# An antibody Fv against rRNA small subunit methyltransferase H

The surface that this antibody covered was a stretch of helices and loops on rRNA small subunit methyltransferase H, from Enterobacteriaceae. Lysines and arginines ran across it, interspersed with acidic residues and a few nonpolar side chains. We followed an Fv as a script edited it, each time starting from the best design so far. Every structure and outcome here came from a computer prediction, and none was measured in a lab.

The target sequence was: MRDGPLDMRMDPTRGQSAAEWLQTAEEDDIAWVIKTFGEERFGKRIARAIVERNRIQPMTRTKELAEVIAAAMPVKDKHKHPATRTFQAVRIWVTVNWRR

The starting Fv was: VH: QVQLVQSGAELKKPGASVKLSCKASGYTFRSYDISWVKQATGQGLEWIGEIDPQSDTTYYNEKFKGRATLTADKSTSTAYMELRSLRSEDSAVYFCARSDEDLFAFIWGTGTTVTVSS VL: DIQMTQSPSSLSASVGDRVTITCKASDHIDKLLAWYQQKPGQAPRLLISGASTLHTGVPSRFSGSGTGKDYTLTISSLQPEDFATYYCQQYTPDSDTFGGGTKVEIK

Backbone model:
Amino acid sequence: MRDGPLDMRMDPTRGQSAAEWLQTAEEDDIAWVIKTFGEERFGKRIARAIVERNRIQPMTRTKELAEVIAAAMPVKDKHKHPATRTFQAVRIWVTVNWRR
Amino acid sequence: QVQLVQSGAELKKPGASVKLSCKASGYTFRSYDISWVKQATGQGLEWIGEIDPQSDTTYYNEKFKGRATLTADKSTSTAYMELRSLRSEDSAVYFCARSDEDLFAFIWGTGTTVTVSS
Amino acid sequence: DIQMTQSPSSLSASVGDRVTITCKASDHIDKLLAWYQQKPGQAPRLLISGASTLHTGVPSRFSGSGTGKDYTLTISSLQPEDFATYYCQQYTPDSDTFGGGTKVEIK
Repeated sequence: MRDGPLDMRMDPTRGQSAAEWLQTAEEDDIAWVIKTFGEERFGKRIARAIVERNRIQPMTRTKELAEVIAAAMPVKDKHKHPATRTFQAVRIWVTVNWRR
Repeated sequence: QVQLVQSGAELKKPGASVKLSCKASGYTFRSYDISWVKQATGQGLEWIGEIDPQSDTTYYNEKFKGRATLTADKSTSTAYMELRSLRSEDSAVYFCARSDEDLFAFIWGTGTTVTVSS
Repeated sequence: DIQMTQSPSSLSASVGDRVTITCKASDHIDKLLAWYQQKPGQAPRLLISGASTLHTGVPSRFSGSGTGKDYTLTISSLQPEDFATYYCQQYTPDSDTFGGGTKVEIK
């Protein structure tokens, strides 16, 4: 996963960035997005880790988010980075909500 | 102190449907997934699927996909499994269980016996 | 899906014996494994979670070990109440599967 701004918007001048959404959303909503759009069974563990990390120091980079997700995952997929499903989920959610 | 109390035994004919209930207590119902497991007489355990009561997100074993429907009611702390188009091989004890992402294990309900006979 | 091969399928033992039951996974499950005890007419009871963590209220004669694909449940000194069927379960992101069970009978 290449490092960059944690944004994921199609138009970065409109709506909430991924960083902004992850900083303000409720833990349960983050878990729902991860489980629903990422099909990730450990979505509650990942959401808890994201909220805790953001409470300490808000994440602004994709590498920061990837590291938090990897640390929360109890097992590694041999074919995918452990963060892949979560990044896909957040990207879908930010894209769907760009009209905000 | 976690308890999952299941509905009573069911006797059904082939082709019918059954809806089983699983009432949870002793923990925050919405915080844990509920899995369902089949155990036919003298056989092992077979996972049917699970539901997240917070989001209504469901996952199914392919063997049961299209026949099983999992639902949950947060207001009554009750999970449900409906199994349609019953066959004699569906005769089994059906368990609900609390799934725990941090424990990596189930806490089991009391079980419901379903008998399918013509 | 990951398959769990549990062995033996049954065993006979005497009170006081050391009993060992194994589960082998078809792929690495990284200690995401539980052990359950089930007596006739009852629901399974959690004994061990995370391959080696003893669940609250479970006697210390039960222990679990293993890593990768190979996992073991040990009963250090079998008691009369331990005659039951034992199951392993893998808890991975993609599925839940159970071992075939091991029936422990009195000799």

Antibody residues carry the prefix VH or VL, and all others belong to the target. Numbering runs sequentially along each chain.

At the start, the VH loops reached the target's helical residues, including W32, K35, K44, R45 and R48. The VL loops lay mostly against loop residues such as P74 and V75, and both chains met R41 and F42.

## VH E50Y

With VH E50Y, predicted binding weakened. The glutamate, in CDR-H2, had formed a salt bridge with the target's R41. Tyrosine is bulkier and uncharged, so it could not offer the same pairing. Its position was too uncertain to say what it touched instead, leaving the lost charge as a plausible but unconfirmed explanation. The glutamate stayed.

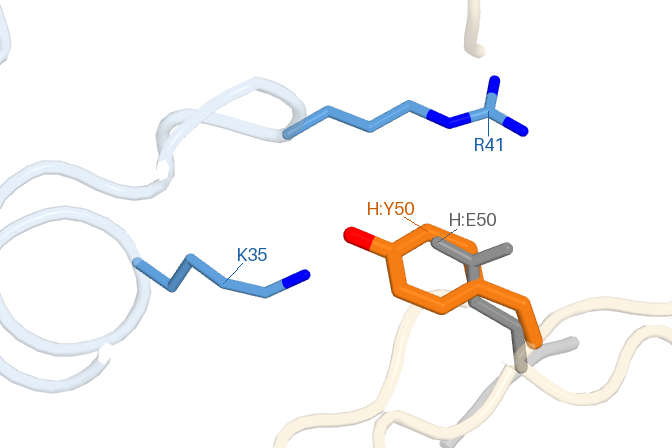
VH E50Y is shown near the target's K35 and R41, with the old side chain in gray, the new one in orange and target residues in blue. Each close-up shows one of several predicted models, with close polar atoms joined by dashes; the description keeps to bonds found in a majority of the models.

## VL Y91W

The complex with the VL Y91W variant was predicted to hold about as tightly as the best design so far. In CDR-L3, the tyrosine had rested against the target's F42, whereas the larger tryptophan lay against R41. An aromatic ring can suit either a phenyl group or an arginine, so one contact may simply have replaced another of similar worth. The edit was not kept.

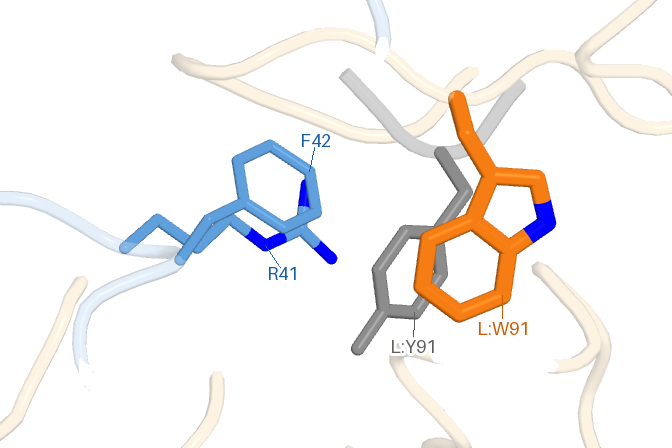
VL Y91W is shown with the target's R41 and F42.

## VL D94T

VL D94T appeared to matter little for predicted binding. This CDR-L3 aspartate had made a salt bridge with the target's R85, which the neutral threonine only grazed. Losing an ion pair sounds costly, but an exposed one competes with water and can be worth little overall. That may have been the case here, and the aspartate remained.

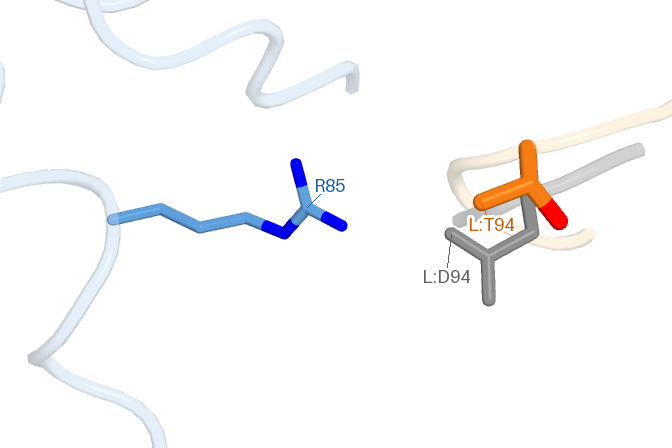
VL D94T is shown with the target's R85.

## VL L32A

The VL L32A variant's modelled grip on the target was tighter than before. The CDR-L1 leucine had leaned on the target's P74 and V75. Alanine kept only the contact with P74, but nearby VL D30 now settled against that proline too.

Why might a smaller side chain help? Perhaps leucine had crowded this spot, and a lone methyl group let the antibody loop fit better around the rigid proline. This became the best design so far.

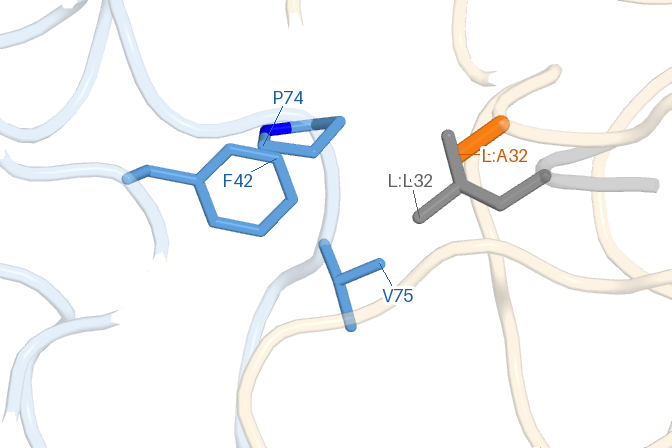
VL L32A is shown with the target's F42, P74 and V75.

## VH S31D

With VH S31D, computed binding held steady. The serine, in CDR-H1, had made a backbone hydrogen bond to the target's K44, and aspartate did the same. Elsewhere, VH Y59 picked up a contact with the target's K35. The new carboxylate formed no salt bridge, and a bond through the backbone need not depend on the side chain, which may explain the indifference. Serine was retained.

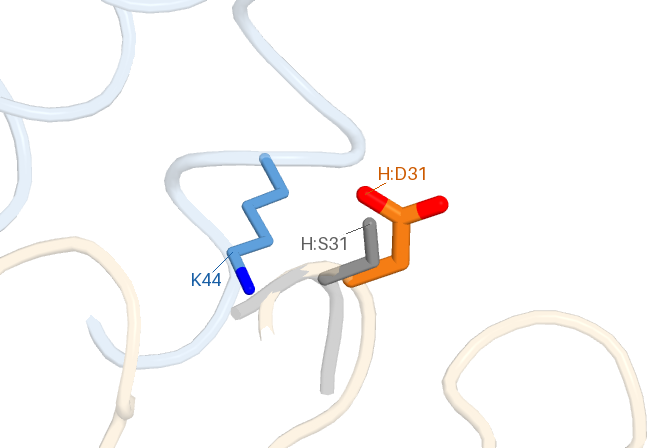
VH S31D is shown with the target's K44.

## VH Q54L

The VH Q54L variant was predicted to bind more tightly than the best design so far. In that design, the CDR-H2 glutamine only brushed the target's D28 and K44. Leucine nestled against D28, A31, W32 and K44.

Despite its charged residues, this patch offered plenty of nonpolar surface: an alanine methyl, a tryptophan ring and the hydrocarbon stem of a lysine. Leucine probably covered it better than a polar amide could. The edit was carried forward alongside VL L32A.

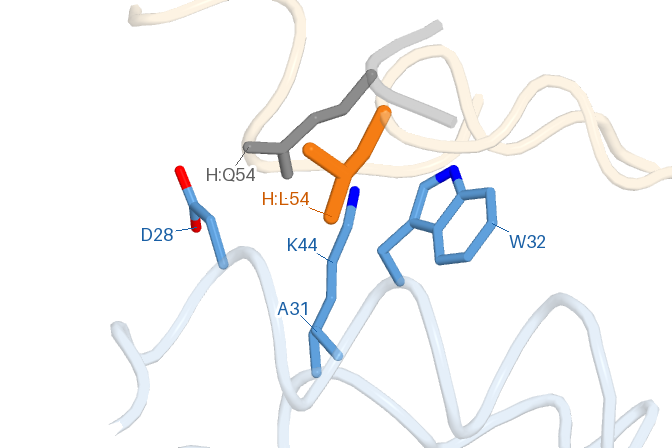
VH Q54L is shown with the target's D28, A31, W32 and K44.

## VH S55G

VH S55G appeared detrimental to predicted binding. Next door in CDR-H2, serine had sat against the target's W32, and glycine hardly reached it. Removing the side chain gave up that small contact and may also have made the loop more flexible, raising the cost of holding it in place. Serine stayed.

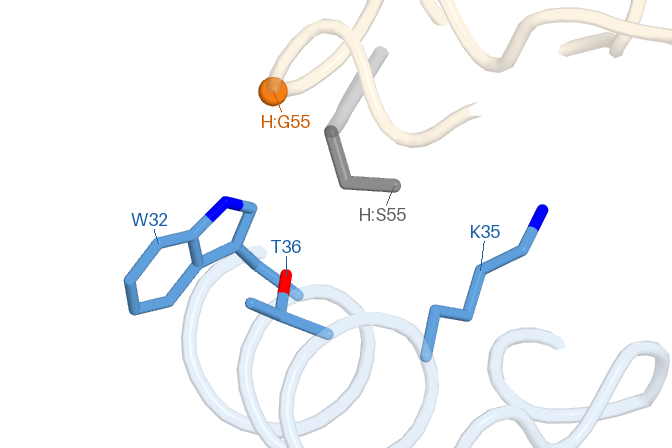
VH S55G is shown with the target's W32, K35 and T36.

## VH L54I

The VH L54I variant's predicted hold on the target was looser than before. Isoleucine still met the target's W32 and K44, but lost the contacts that leucine had made with D28 and A31. The two residues have the same atoms, yet isoleucine branches closer to the backbone. Shape therefore seemed to matter here as well as hydrophobicity, and leucine was retained.

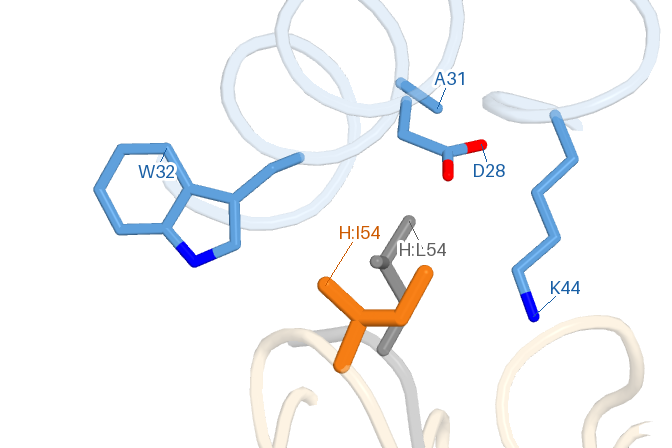
VH L54I is shown with the target's D28, A31, W32 and K44.

## VL S95E

With VL S95E, modelled binding stayed about the same. The CDR-L3 serine made only glancing contact with the target's R41, and so did glutamate. That arginine was already paired with VH E50 and VL D96, and the added acid formed no bridge of its own. Merely being near a positive charge was apparently not enough, and the edit was dropped.

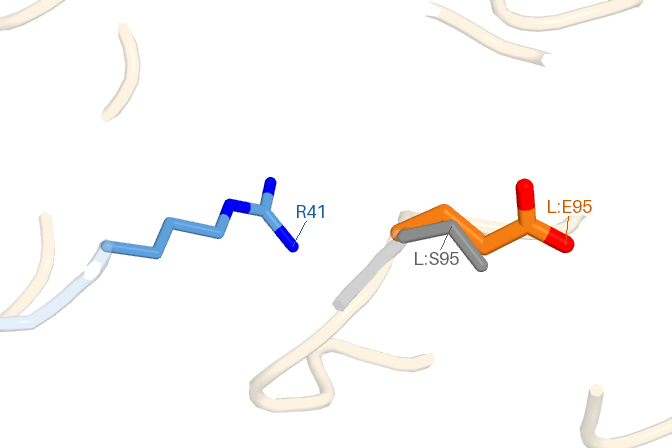
VL S95E is shown with the target's R41.

## VH D33W

The complex with the VH D33W variant was predicted to be far weaker than that of the best design so far. The CDR-H1 aspartate had formed salt bridges with the target's K35 and K44. Tryptophan gave those up and lay against R41 instead.

The losses spread to its neighbours. VH R30 lost its backbone hydrogen bond to K44, VH D52 its salt bridge with K44, and VH L54 its contact with D28. A large neutral ring in place of a compact acid probably upset the whole arrangement around the lysines. Aspartate stayed.

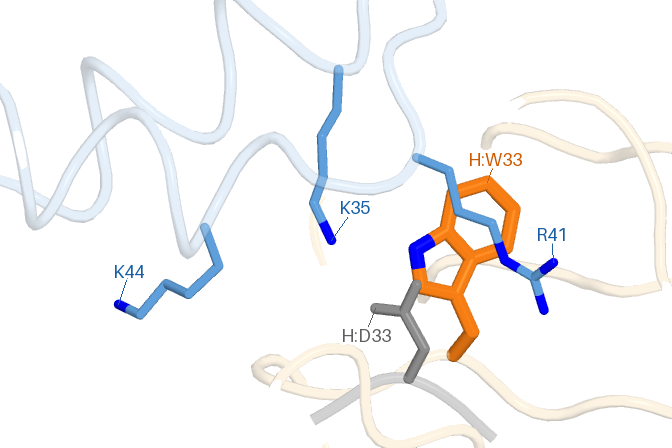
VH D33W is shown with the target's K35, R41 and K44.

## VH L54R

VH L54R appeared to work against binding in the model. Arginine formed salt bridges with the target's D28 and D29, hydrogen-bonded to the backbone of D28, and still lay against D28 and W32. However, leucine's contacts with A31 and K44 were gone, as were the backbone hydrogen bonds from VH R30 to K44 and from VH E101 to R45.

The new ion pairs apparently did not repay those losses. As with glutamine and isoleucine, the side chain covered less of the patch than leucine did, and leucine kept its place.

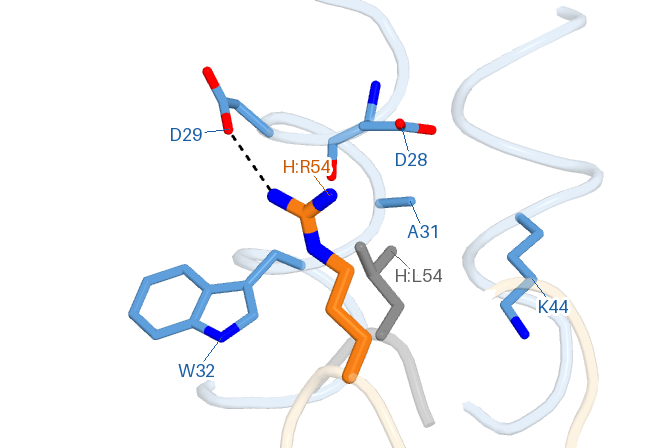
VH L54R is shown with the target's D28, D29, A31, W32 and K44.

## VH E101N

The VH E101N variant's computed grip was no tighter or looser than before. This CDR-H3 glutamate had formed a salt bridge with the target's K35, rested against F42, K44 and R45, and made hydrogen bonds involving both its own backbone and that of R45. Asparagine kept just the F42 contact and the bond from its own backbone to R45. The contacts did not explain why so much could go at so little cost. Glutamate remained.

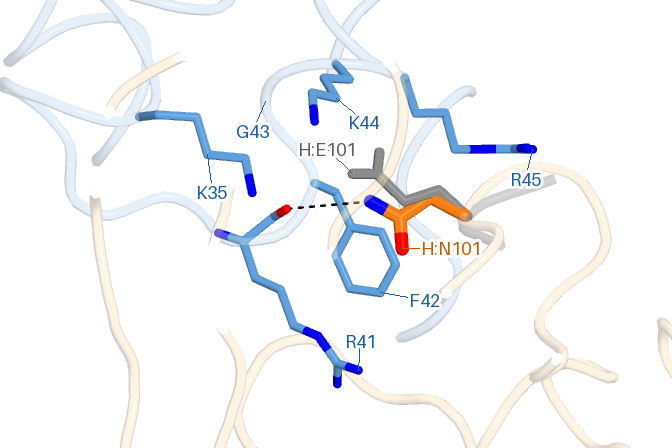
VH E101N is shown with the target's K35, R41, F42, G43, K44 and R45.

## VH D52T

With VH D52T, binding was expected to weaken. Like VH D33, this CDR-H2 aspartate had paired with the target's K35 and K44. Threonine still rested against K35 but could form no salt bridge. VH E50 also stopped packing against R41, and the backbone hydrogen bonds from VH R30 to K44 and from VH E101 to R45 disappeared.

Since threonine is close to aspartate in size, the result suggested that the charge itself mattered beside these lysines. The aspartate was kept.

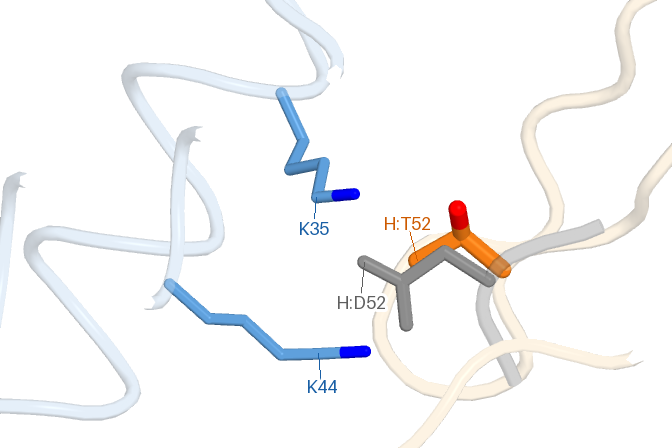
VH D52T is shown with the target's K35 and K44.

## VH S55P

The VH S55P variant was predicted to bind far less tightly than the best design so far. Proline preserved serine's contact with the target's W32 and even added one with K35. But VH L54 came away from A31 and K44, and VH R30 lost a salt bridge with D28.

Proline restricts the backbone and may have bent CDR-H2 enough to unseat the leucine. With glycine also faring worse, this position seemed to tolerate neither extra freedom nor extra constraint. Serine stayed.

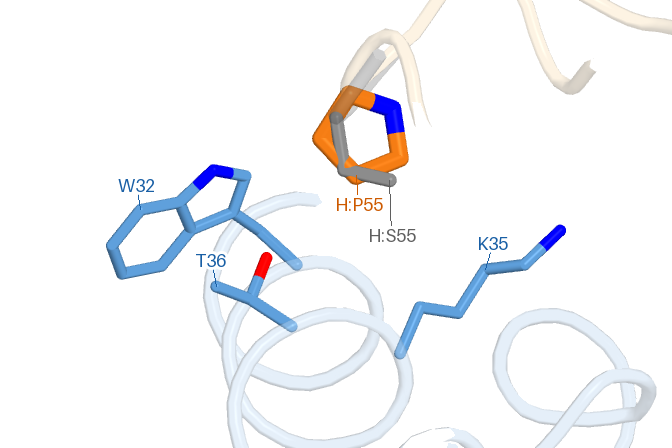
VH S55P is shown with the target's W32, K35 and T36.

## VH S31E

VH S31E appeared inconsequential for predicted binding. In the best design so far, this CDR-H1 serine only skimmed the target's K44, and glutamate came no nearer to engaging it. Neither acid tried here had formed a salt bridge, which suggested that the side chain was poorly placed to pair with the lysine. The edit was set aside.

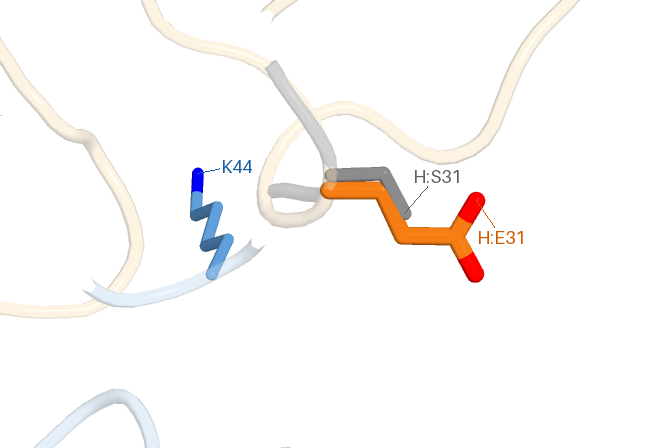
VH S31E is shown with the target's K44.

## VH D102E

The VH D102E variant's predicted hold on the target was firmer than before. In CDR-H3, aspartate had already formed salt bridges with the target's R45 and R48. Glutamate preserved them and also lay against R48. Its extra methylene probably let it reach the arginines more comfortably while adding some buried surface. This edit was carried forward.

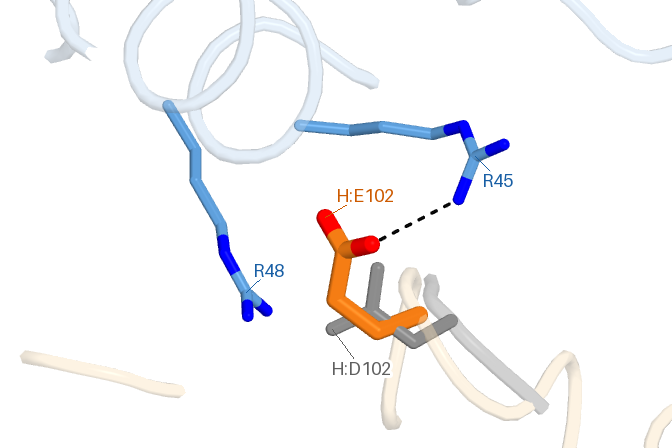
VH D102E is shown with the target's R45 and R48.

## The resulting design

The best design overall combined VL L32A, VH Q54L and VH D102E. Its predicted binding was far better than that of the starting Fv, although the modelled interface was only moderately certain.

Its sequence was: VH: QVQLVQSGAELKKPGASVKLSCKASGYTFRSYDISWVKQATGQGLEWIGEIDPLSDTTYYNEKFKGRATLTADKSTSTAYMELRSLRSEDSAVYFCARSDEELFAFIWGTGTTVTVSS VL: DIQMTQSPSSLSASVGDRVTITCKASDHIDKALAWYQQKPGQAPRLLISGASTLHTGVPSRFSGSGTGKDYTLTISSLQPEDFATYYCQQYTPDSDTFGGGTKVEIK

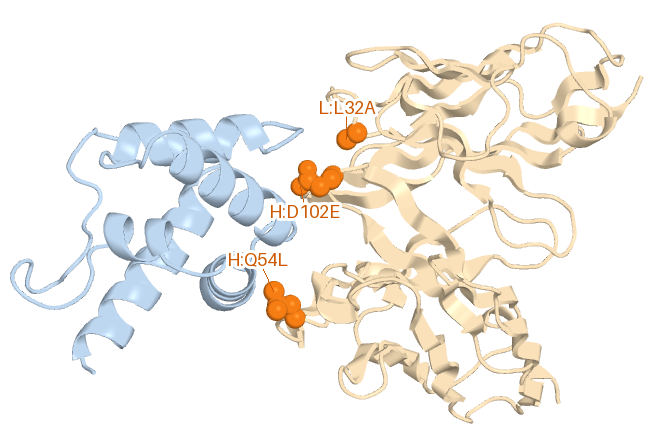
The whole final complex is shown with the target in pale blue, the Fv in pale orange and the side chains that differ from the start as orange spheres.

## What this target wanted from a binder

Above all, the predictions favored well-placed acids against the target's basic residues: aspartates at VH 33 and 52 for K35 and K44, glutamate at VH 50 for R41, and the longer glutamate at VH 102 for R45 and R48. Not every charge counted, since adding an acid at VH 31 or VL 95, or removing one at VL 94 or VH 101, changed little.

At the nonpolar patches, the predictions favored a good fit over sheer size. Leucine at VH 54 suited the surface around the target's A31 and W32, with serine beside it at VH 55, while a small alanine at VL 32 suited P74. VH F104 and VL P93 also covered the target's F42 and P74, though no round tested them.

The changes to avoid, according to these models, were neutral replacements for the acids at VH 33, 50 and 52, isoleucine or arginine in place of VH L54, and glycine or proline at VH 55. The largest predicted losses came from tryptophan at VH 33 and proline at VH 55, each of which also cost its neighbours their contacts with the target.